# Minibinder variants against a hemerythrin-like domain-containing protein

Target, a hemerythrin-like domain-containing protein: MDHSLETRPGLPDALRVLLRDYPREGWEQDPSFHGLVSFWLGMHLHFRDALGLMRGDAEALLDRRLDPASWAPRLARTGGGFVQHLHGHHGIEDDHYFPLLSARDARLARGFDILDADHHALDGHLDAFVRDANAALSALKDEDALRTGAGRLHEGLLRLDRFLDRHLTDEEELIVPVILRDGEAGLR

Starting binder: MEIKIYKKKKDEMTKEELKLLKKQAKELQKEAVEKYGGSEDEIEFFDRYLKYALDKGVEYYFKVD

A model of the two together, with the target as the first chain:
């Protein structure tokens, strides 16, 4: 059974076994909640915040509360930074962190396979985002084309927000309990 | 002047483009560390991450002017 990023309601319960000992509401109070795991969750919030900002700016543009000349450099900076940073973040997870964390608990190995497949799916969604952003940016001087492009971009941002939130939530529920249990030794 | 997000294969990037990419990656990392915290060891650790990720072959960068 495929656990596609775009359709799954969450990870199977068998892959979430450590959440019983490390429920999400207890993470920030755990004595091991510092250093790498704390910073990692901060990065995830940063990615979510960037999507929220871009969505709000697209809405403001479409409502004529933000002029195109102000919008364009904001979109390029926030969107360009977002795809650059997220792509790098997923790269080191795939090549370094996920193999190390998977080795710490064999029961979670399929979870890391699902997360790796998510990174592949997200590459396609990031490509769509870049195409839609650049189409809108190329249309800045044509009001009708700009509004069509910004509308398409906004719809794409709503989808990307859902898919990234699904992925980051499932990743957090898989990785945070392992790190809180075992600490960060050997993960640097 | 064209405001745009670029996607290029790393082996197709000029030295100037790669320099811009690295500068942007360092600035984004620094902003994230300032907002969410991090020791100097964690900054160095994530700097290694960015170098590692930059070796994967497809990179994004942007221009705002």
């Amino acid at each position: 059974m495929d656990h596609s990023l775009e359709t799954r309601p969450g990870l199977p319960d068998a892959l979430r076994v450590l959440l019983r000992d490390y429920p999400r509401e207890g993470w920030e109070q755990d004595p091991s909640f510092h250093g790498l795991v704390s910073f990692w969750l901060g990065m995830h919030l940063h990615f979510r915040d960037a999507l929220g900002l871009m969505r709000g700016d697209a809405e403001a543009l479409l409502d004529r509360r933000l002029d195109p000349a102000s919008w364009a450099p904001r979109l390029a900076r926030t969107g360009g930074g977002f795809v650059q940073h997220l792509h790098g973040h997923h790269g080191i997870e795939d090549d370094h962190y996920f193999p190390l964390l998977s080795a710490r608990d064999a029961r979670l190995a399929r979870g890391f396979d699902i997360l790796d497949a998510d990174h592949h799916a997200l590459d396609g969604h990031l490509d769509a985002f870049v195409r839609d952003a650049n189409a809108a940016l190329s249309a800045l001087k044509d009001e009708d084309a700009l509004r069509t492009g910004a509308g398409r971009l906004h719809e794409g941002l709503l989808r990307l927000d859902r898919f990234l939130d699904r992925h980051l939530t499932d990743e957090e529920e898989l990785i945070v309990p392992v790190i809180l249990r075992d600490g960060e030794a050997g993960l640097r | 002047m064209e405001i745009k997000i670029y996607k290029k294969k790393k082996d197709e990037m000029t030295k100037e483009e790669l320099k811009l990419l690295k500068k942007q990656a360092k600035e984004l990392q620094k902003e994230a560390v300032e907002k969410y915290g991090g020791s100097e060891d964690e900054i160095e650790f994530f700097d290694r991450y960015l170098k590692y990720a930059l070796d994967k072959g497809v990179e994004y960068y942007f221009k705002v002017d």

Every structure and binding outcome here is computed rather than measured.

## The two helices and the second strand

Design 1 combines Y52I and Y60K. In the binder's second helix, Tyr52 rests on target Ile92 and Asp95. In its second strand, Tyr60 covers target Val83, Gln84, His87 and Val130 and hydrogen-bonds to Asp127. With both mutations, the binder is expected to bind much less tightly. No reliable bound arrangement emerges, so the importance of either ring is only an inference.

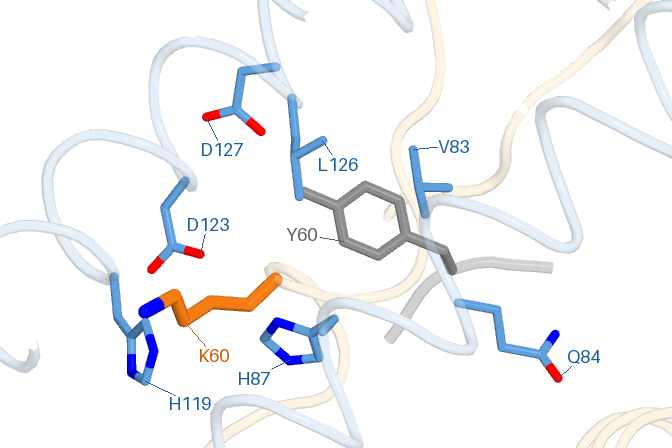
Y60K laid onto the earlier pose, with the old side chain gray, the new one orange and target residues, including Val83, His87 and Asp127, blue. These views use one predicted model apiece and draw its polar contacts as dashes; the text counts only contacts that most of the models share.

Design 2 applies Q24I and K51F to the starting binder. Its first-helix Gln24 grazes target Gln84, while its second-helix Lys51 has no lasting contact. Together, the mutations compromise predicted affinity. Neither replacement adds contact, and binder Ala25 and Tyr60 lose their backbone hydrogen bonds to target Gln84, suggesting a shifted fit.

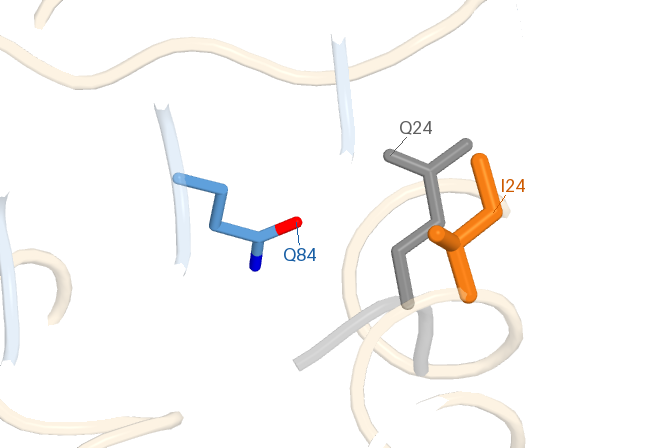
Q24I beside target Gln84.

Design 3 makes Y49L in the second helix, where the tyrosine lies against target Ile92 and Tyr97. Modelled binding strength persists at about the same level. The leucine meets target Gly88, His89 and Ile92, so a smaller hydrophobic group apparently suffices. The mutation is not carried forward.

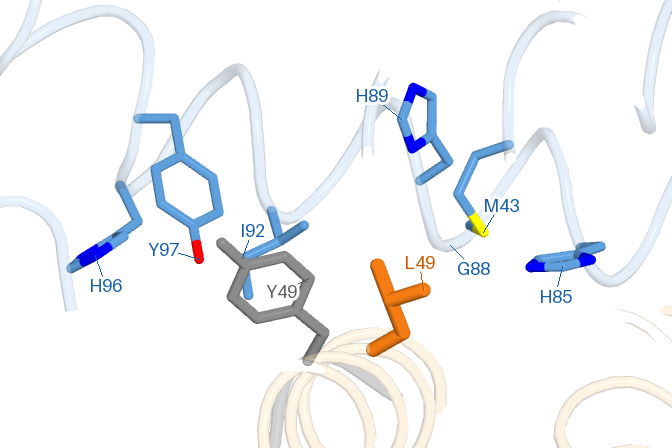
Y49L among target Gly88, His89, Ile92 and Tyr97.

## The first strand and first helix

Design 4 makes I3V in the first strand, where the isoleucine contacts target Ala72, Pro73 and Leu137. In silico, affinity is on par with the best design so far, which remains the start. Valine gives up target Pro73 but keeps Ala72 and Leu137, probably enough of this nonpolar patch.

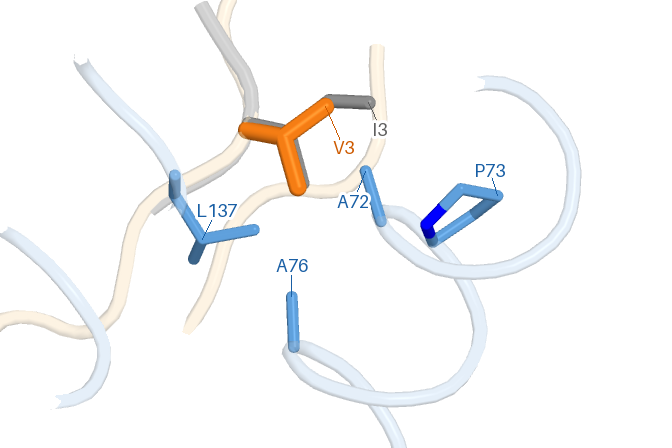
I3V with target Ala72, Pro73, Ala76 and Leu137.

Design 5 pairs I5L with V33L. Binder Ile5, on the first strand, sits against target Ala76, Gly79, Gly80 and Val130, and binder Val33, in the first helix, touches target Phe39. The pair reduces predicted binding. Neither leucine keeps that packing, although the backbone hydrogen bond to target Asn134 survives. Shape seems to matter beyond hydrophobicity.

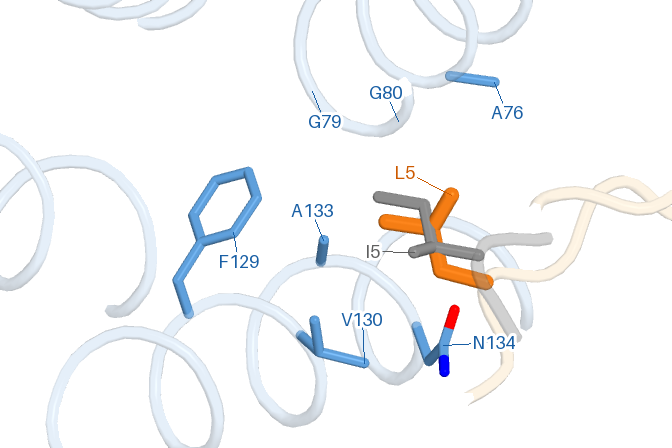
I5L near target Ala76, Gly79, Val130 and Asn134.

Design 6 makes Q24M alone, replacing the glutamine that brushes target Gln84. The binder may well bind far less avidly, according to the prediction. Methionine only skims target Arg77, Gly81, Gln84 and His85, and binder Ala25 again loses its bond to target Gln84. As with Q24I, a nonpolar group may suit these polar surroundings poorly.

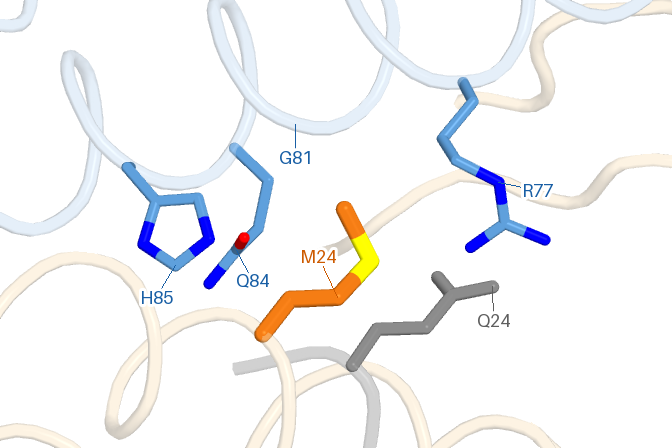
Q24M with target Arg77, Gly81, Gln84 and His85.

Design 7 combines I5F, replacing the isoleucine over target Ala76 and Gly79, with Q29F, replacing a first-helix glutamine that scarcely reaches target His85. With these mutations, the binder is expected to bind more tightly, and it becomes the best design so far. Binder Phe5 adds target Leu75 and Ala133, while binder Phe29 meets target Phe39, Met43 and His85. Both rings plausibly bury more nonpolar surface, but their contributions cannot be separated.

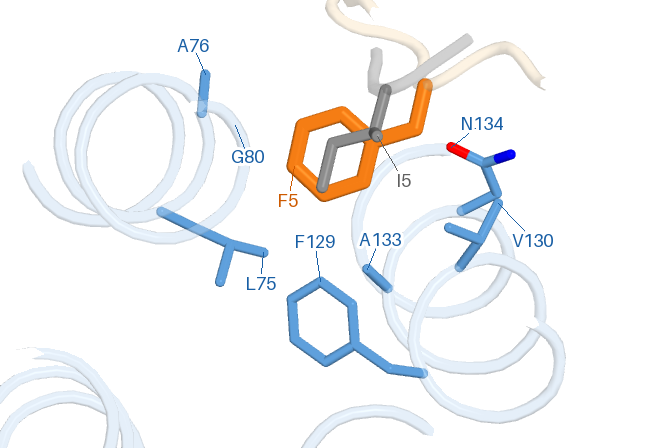
I5F among target Leu75, Ala76, Val130 and Ala133.

## The second helix and first strand

Design 8 adds F45Q and L54S in the second helix. Binder Phe45 contacts target Gly35, Leu36, Phe39 and Arg188, whereas binder Leu54 has no stable partner. The pair improves computed affinity, and both mutations join I5F and Q29F in the best design so far. Binder Gln45 just reaches target Arg188, and the serine stays uninvolved. These contacts do not explain the gain.

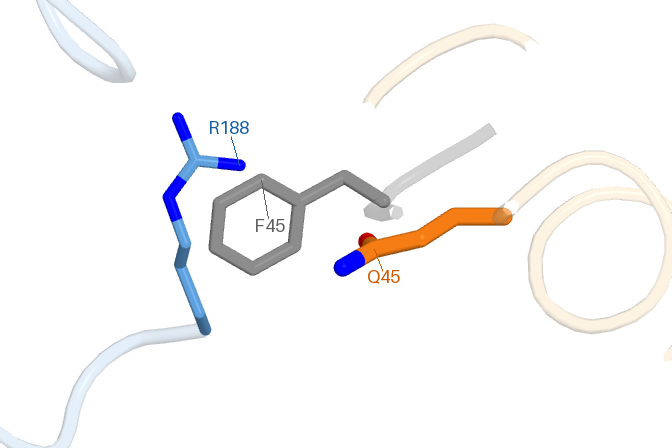
F45Q beside target Arg188, with the old binder laid onto the new pose.

Design 9 makes I3M, where the isoleucine now covers target Ala72, Pro73, Ala76 and Leu137. Predicted binding strength shrinks sharply. Methionine misses target Leu137, and binder Phe5 loses target Leu75. Since valine is tolerated, this position may need a compact, beta-branched side chain, a shape that also favors strands.

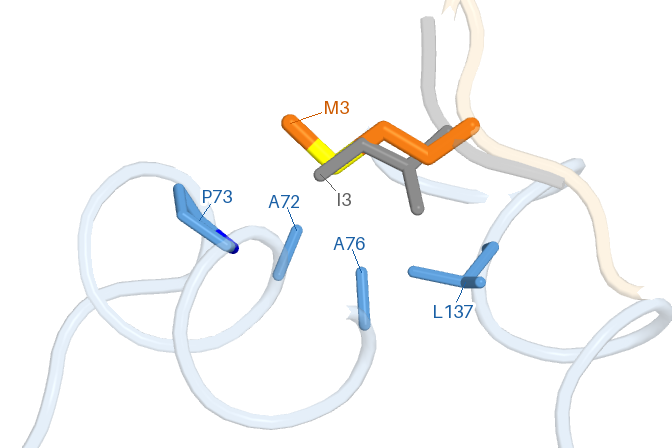
I3M with target Ala72, Pro73, Ala76 and Leu137.

Design 10 pairs A53L and D55G in the second helix. Binder Ala53 touches target His87 and forms a backbone hydrogen bond to it, while binder Asp55 lies near the like-charged target Asp95. In silico, affinity falls far below the best design so far. Neither new residue holds a contact. Leucine may be too bulky, or glycine may loosen the helix, outweighing any relief of charge repulsion.

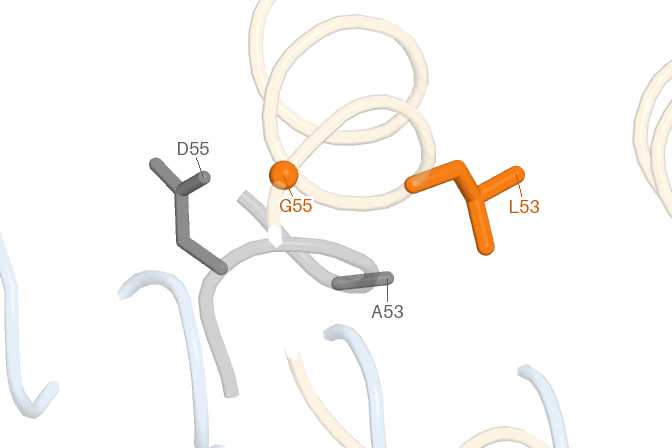
A53L and D55G, with the old binder laid onto the new pose.

## Around target Gln84, His85 and His87

Design 11 combines Q24Y and V58N. Binder Gln24 now hydrogen-bonds to target Gln84, and binder Val58, on the second strand, has a backbone hydrogen bond to target His87. The pair greatly reduces modelled binding. Asparagine keeps the backbone bond, but tyrosine merely grazes target Gly81. Losing the glutamine's hydrogen bond is one plausible cause, and asparagine's low preference for strands is another.

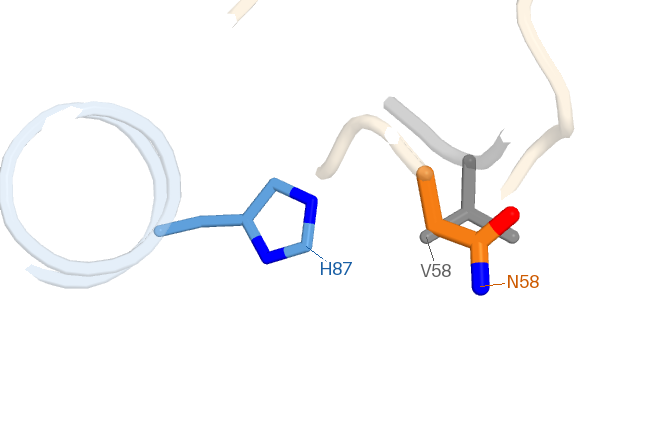
V58N beside target His87.

Design 12 makes K56L in the second helix. The lysine lies along target His87 and Gly91 and forms a salt bridge with Asp94. The variant is predicted to bind far less avidly. Leucine keeps the packing but cannot pair with the acid, which points to the charge as the important feature.

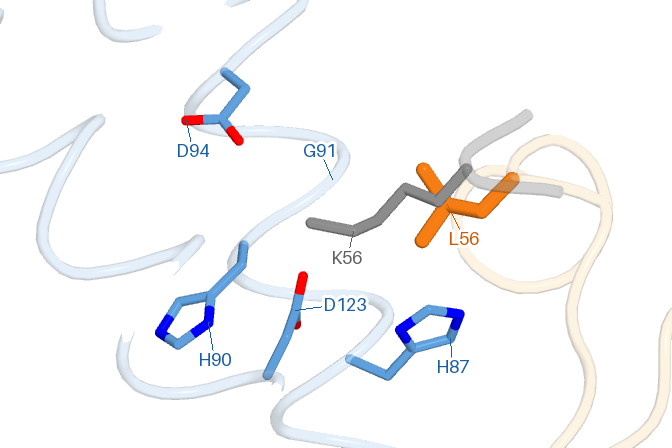
K56L near target His87, Gly91 and Asp94.

Design 13 pairs Q24G with F29K, replacing the binder residues that engage target Gln84 and His85, respectively. With these mutations, much weaker binding is expected. Neither replacement maintains a contact. Glycine may destabilize the first helix, and lysine probably fits poorly near the nonpolar target Phe39 and Met43.

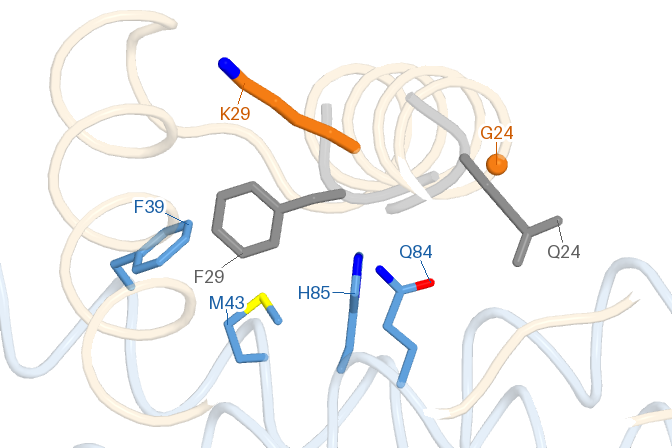
F29K and Q24G with target Phe39, Met43, Gln84 and His85.

Design 14 combines L28F and Y52T. Binder Leu28, in the first helix, touches target Gly81, and binder Tyr52 spans target Gly91, Ile92, Asp95 and His96. The pair compromises computed affinity. Phenylalanine reaches widely, including to target His46, Phe47 and Phe82, but threonine holds none of the tyrosine's contacts. That loss may dominate, consistent with design 1, though the larger ring could also disturb the fit.

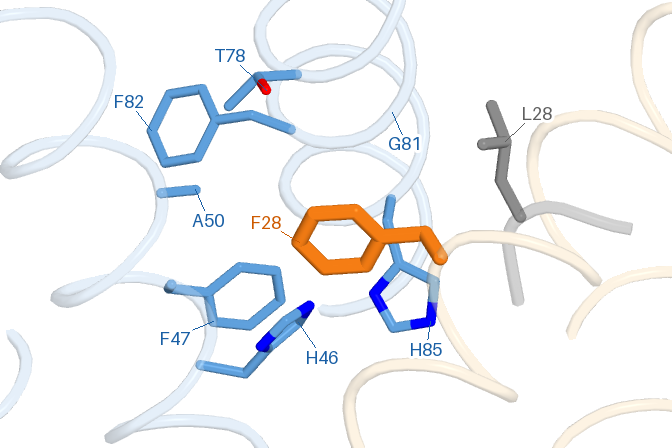
L28F among target His46, Phe47, Gly81, Phe82 and His85.

## Around target Phe39 and the first strand

Design 15, still built on design 8, makes G38M in the loop between the binder's helices, where glycine lightly brushes target Phe39. Predicted binding strength grows greatly, and the mutation is kept. Methionine only skims target Met43 and His46, so its own contacts hardly explain the gain. A shifted fit may contribute: binder Glu27 gains a salt bridge to target Arg77, and binder Leu28 settles against the same arginine.

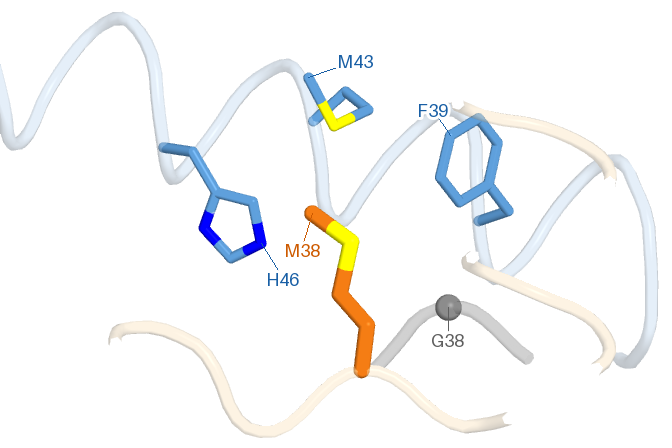
G38M with target Phe39, Met43 and His46.

Design 16 adds I3Q and E42D. Binder Ile3 covers target Ala72, Pro73, Ala76 and Leu137, and binder Glu42, in the second helix, touches target Phe39. In silico, affinity drops far below the best design so far. Aspartate retains its contact, while glutamine keeps only target Ala76. A polar group on this nonpolar patch is the likelier cause, although neither mutation is tested alone.

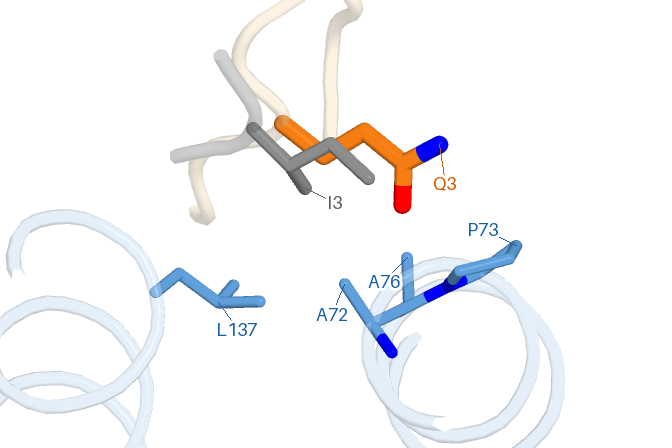
I3Q with target Ala72, Pro73, Ala76 and Leu137.

## The whole interface

Design 15 ranks best overall. It carries I5F, Q29F, G38M, F45Q and L54S and is predicted to bind far more tightly than the start, with a confidently modelled interface.

Final binder: MEIKFYKKKKDEMTKEELKLLKKQAKELFKEAVEKYGMSEDEIEQFDRYLKYASDKGVEYYFKVD

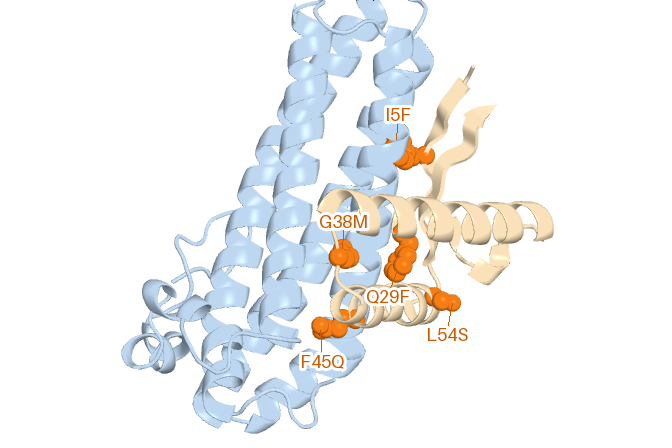
The final complex, with the target pale blue, the binder pale orange and side chains that differ from the start as orange spheres.

On the binder's first strand, the predictions favor hydrophobic residues facing target Ala76 and Leu137: isoleucine or valine at position 3 and, on paired evidence, phenylalanine at 5. They favor glutamine at binder position 24, opposite target Gln84, and a positive charge at 56, opposite target Asp94. Binder Tyr52 and Tyr60 appear worth keeping, though each is changed only in a pair, while position 49 accepts leucine.

The predictions also favor binder Met38, despite its light contacts. Binder Phe29, Gln45 and Ser54 arrive in favorable pairs, so their individual worth is uncertain, and Phe29 has no firm contact in the final model.

In the binder, the predictions argue against methionine at 3 or 24 and leucine at 56. Less directly, they disfavor a polar residue at 3, leucine at 5, lysine at 29, bulk at 53 and glycine within the helices.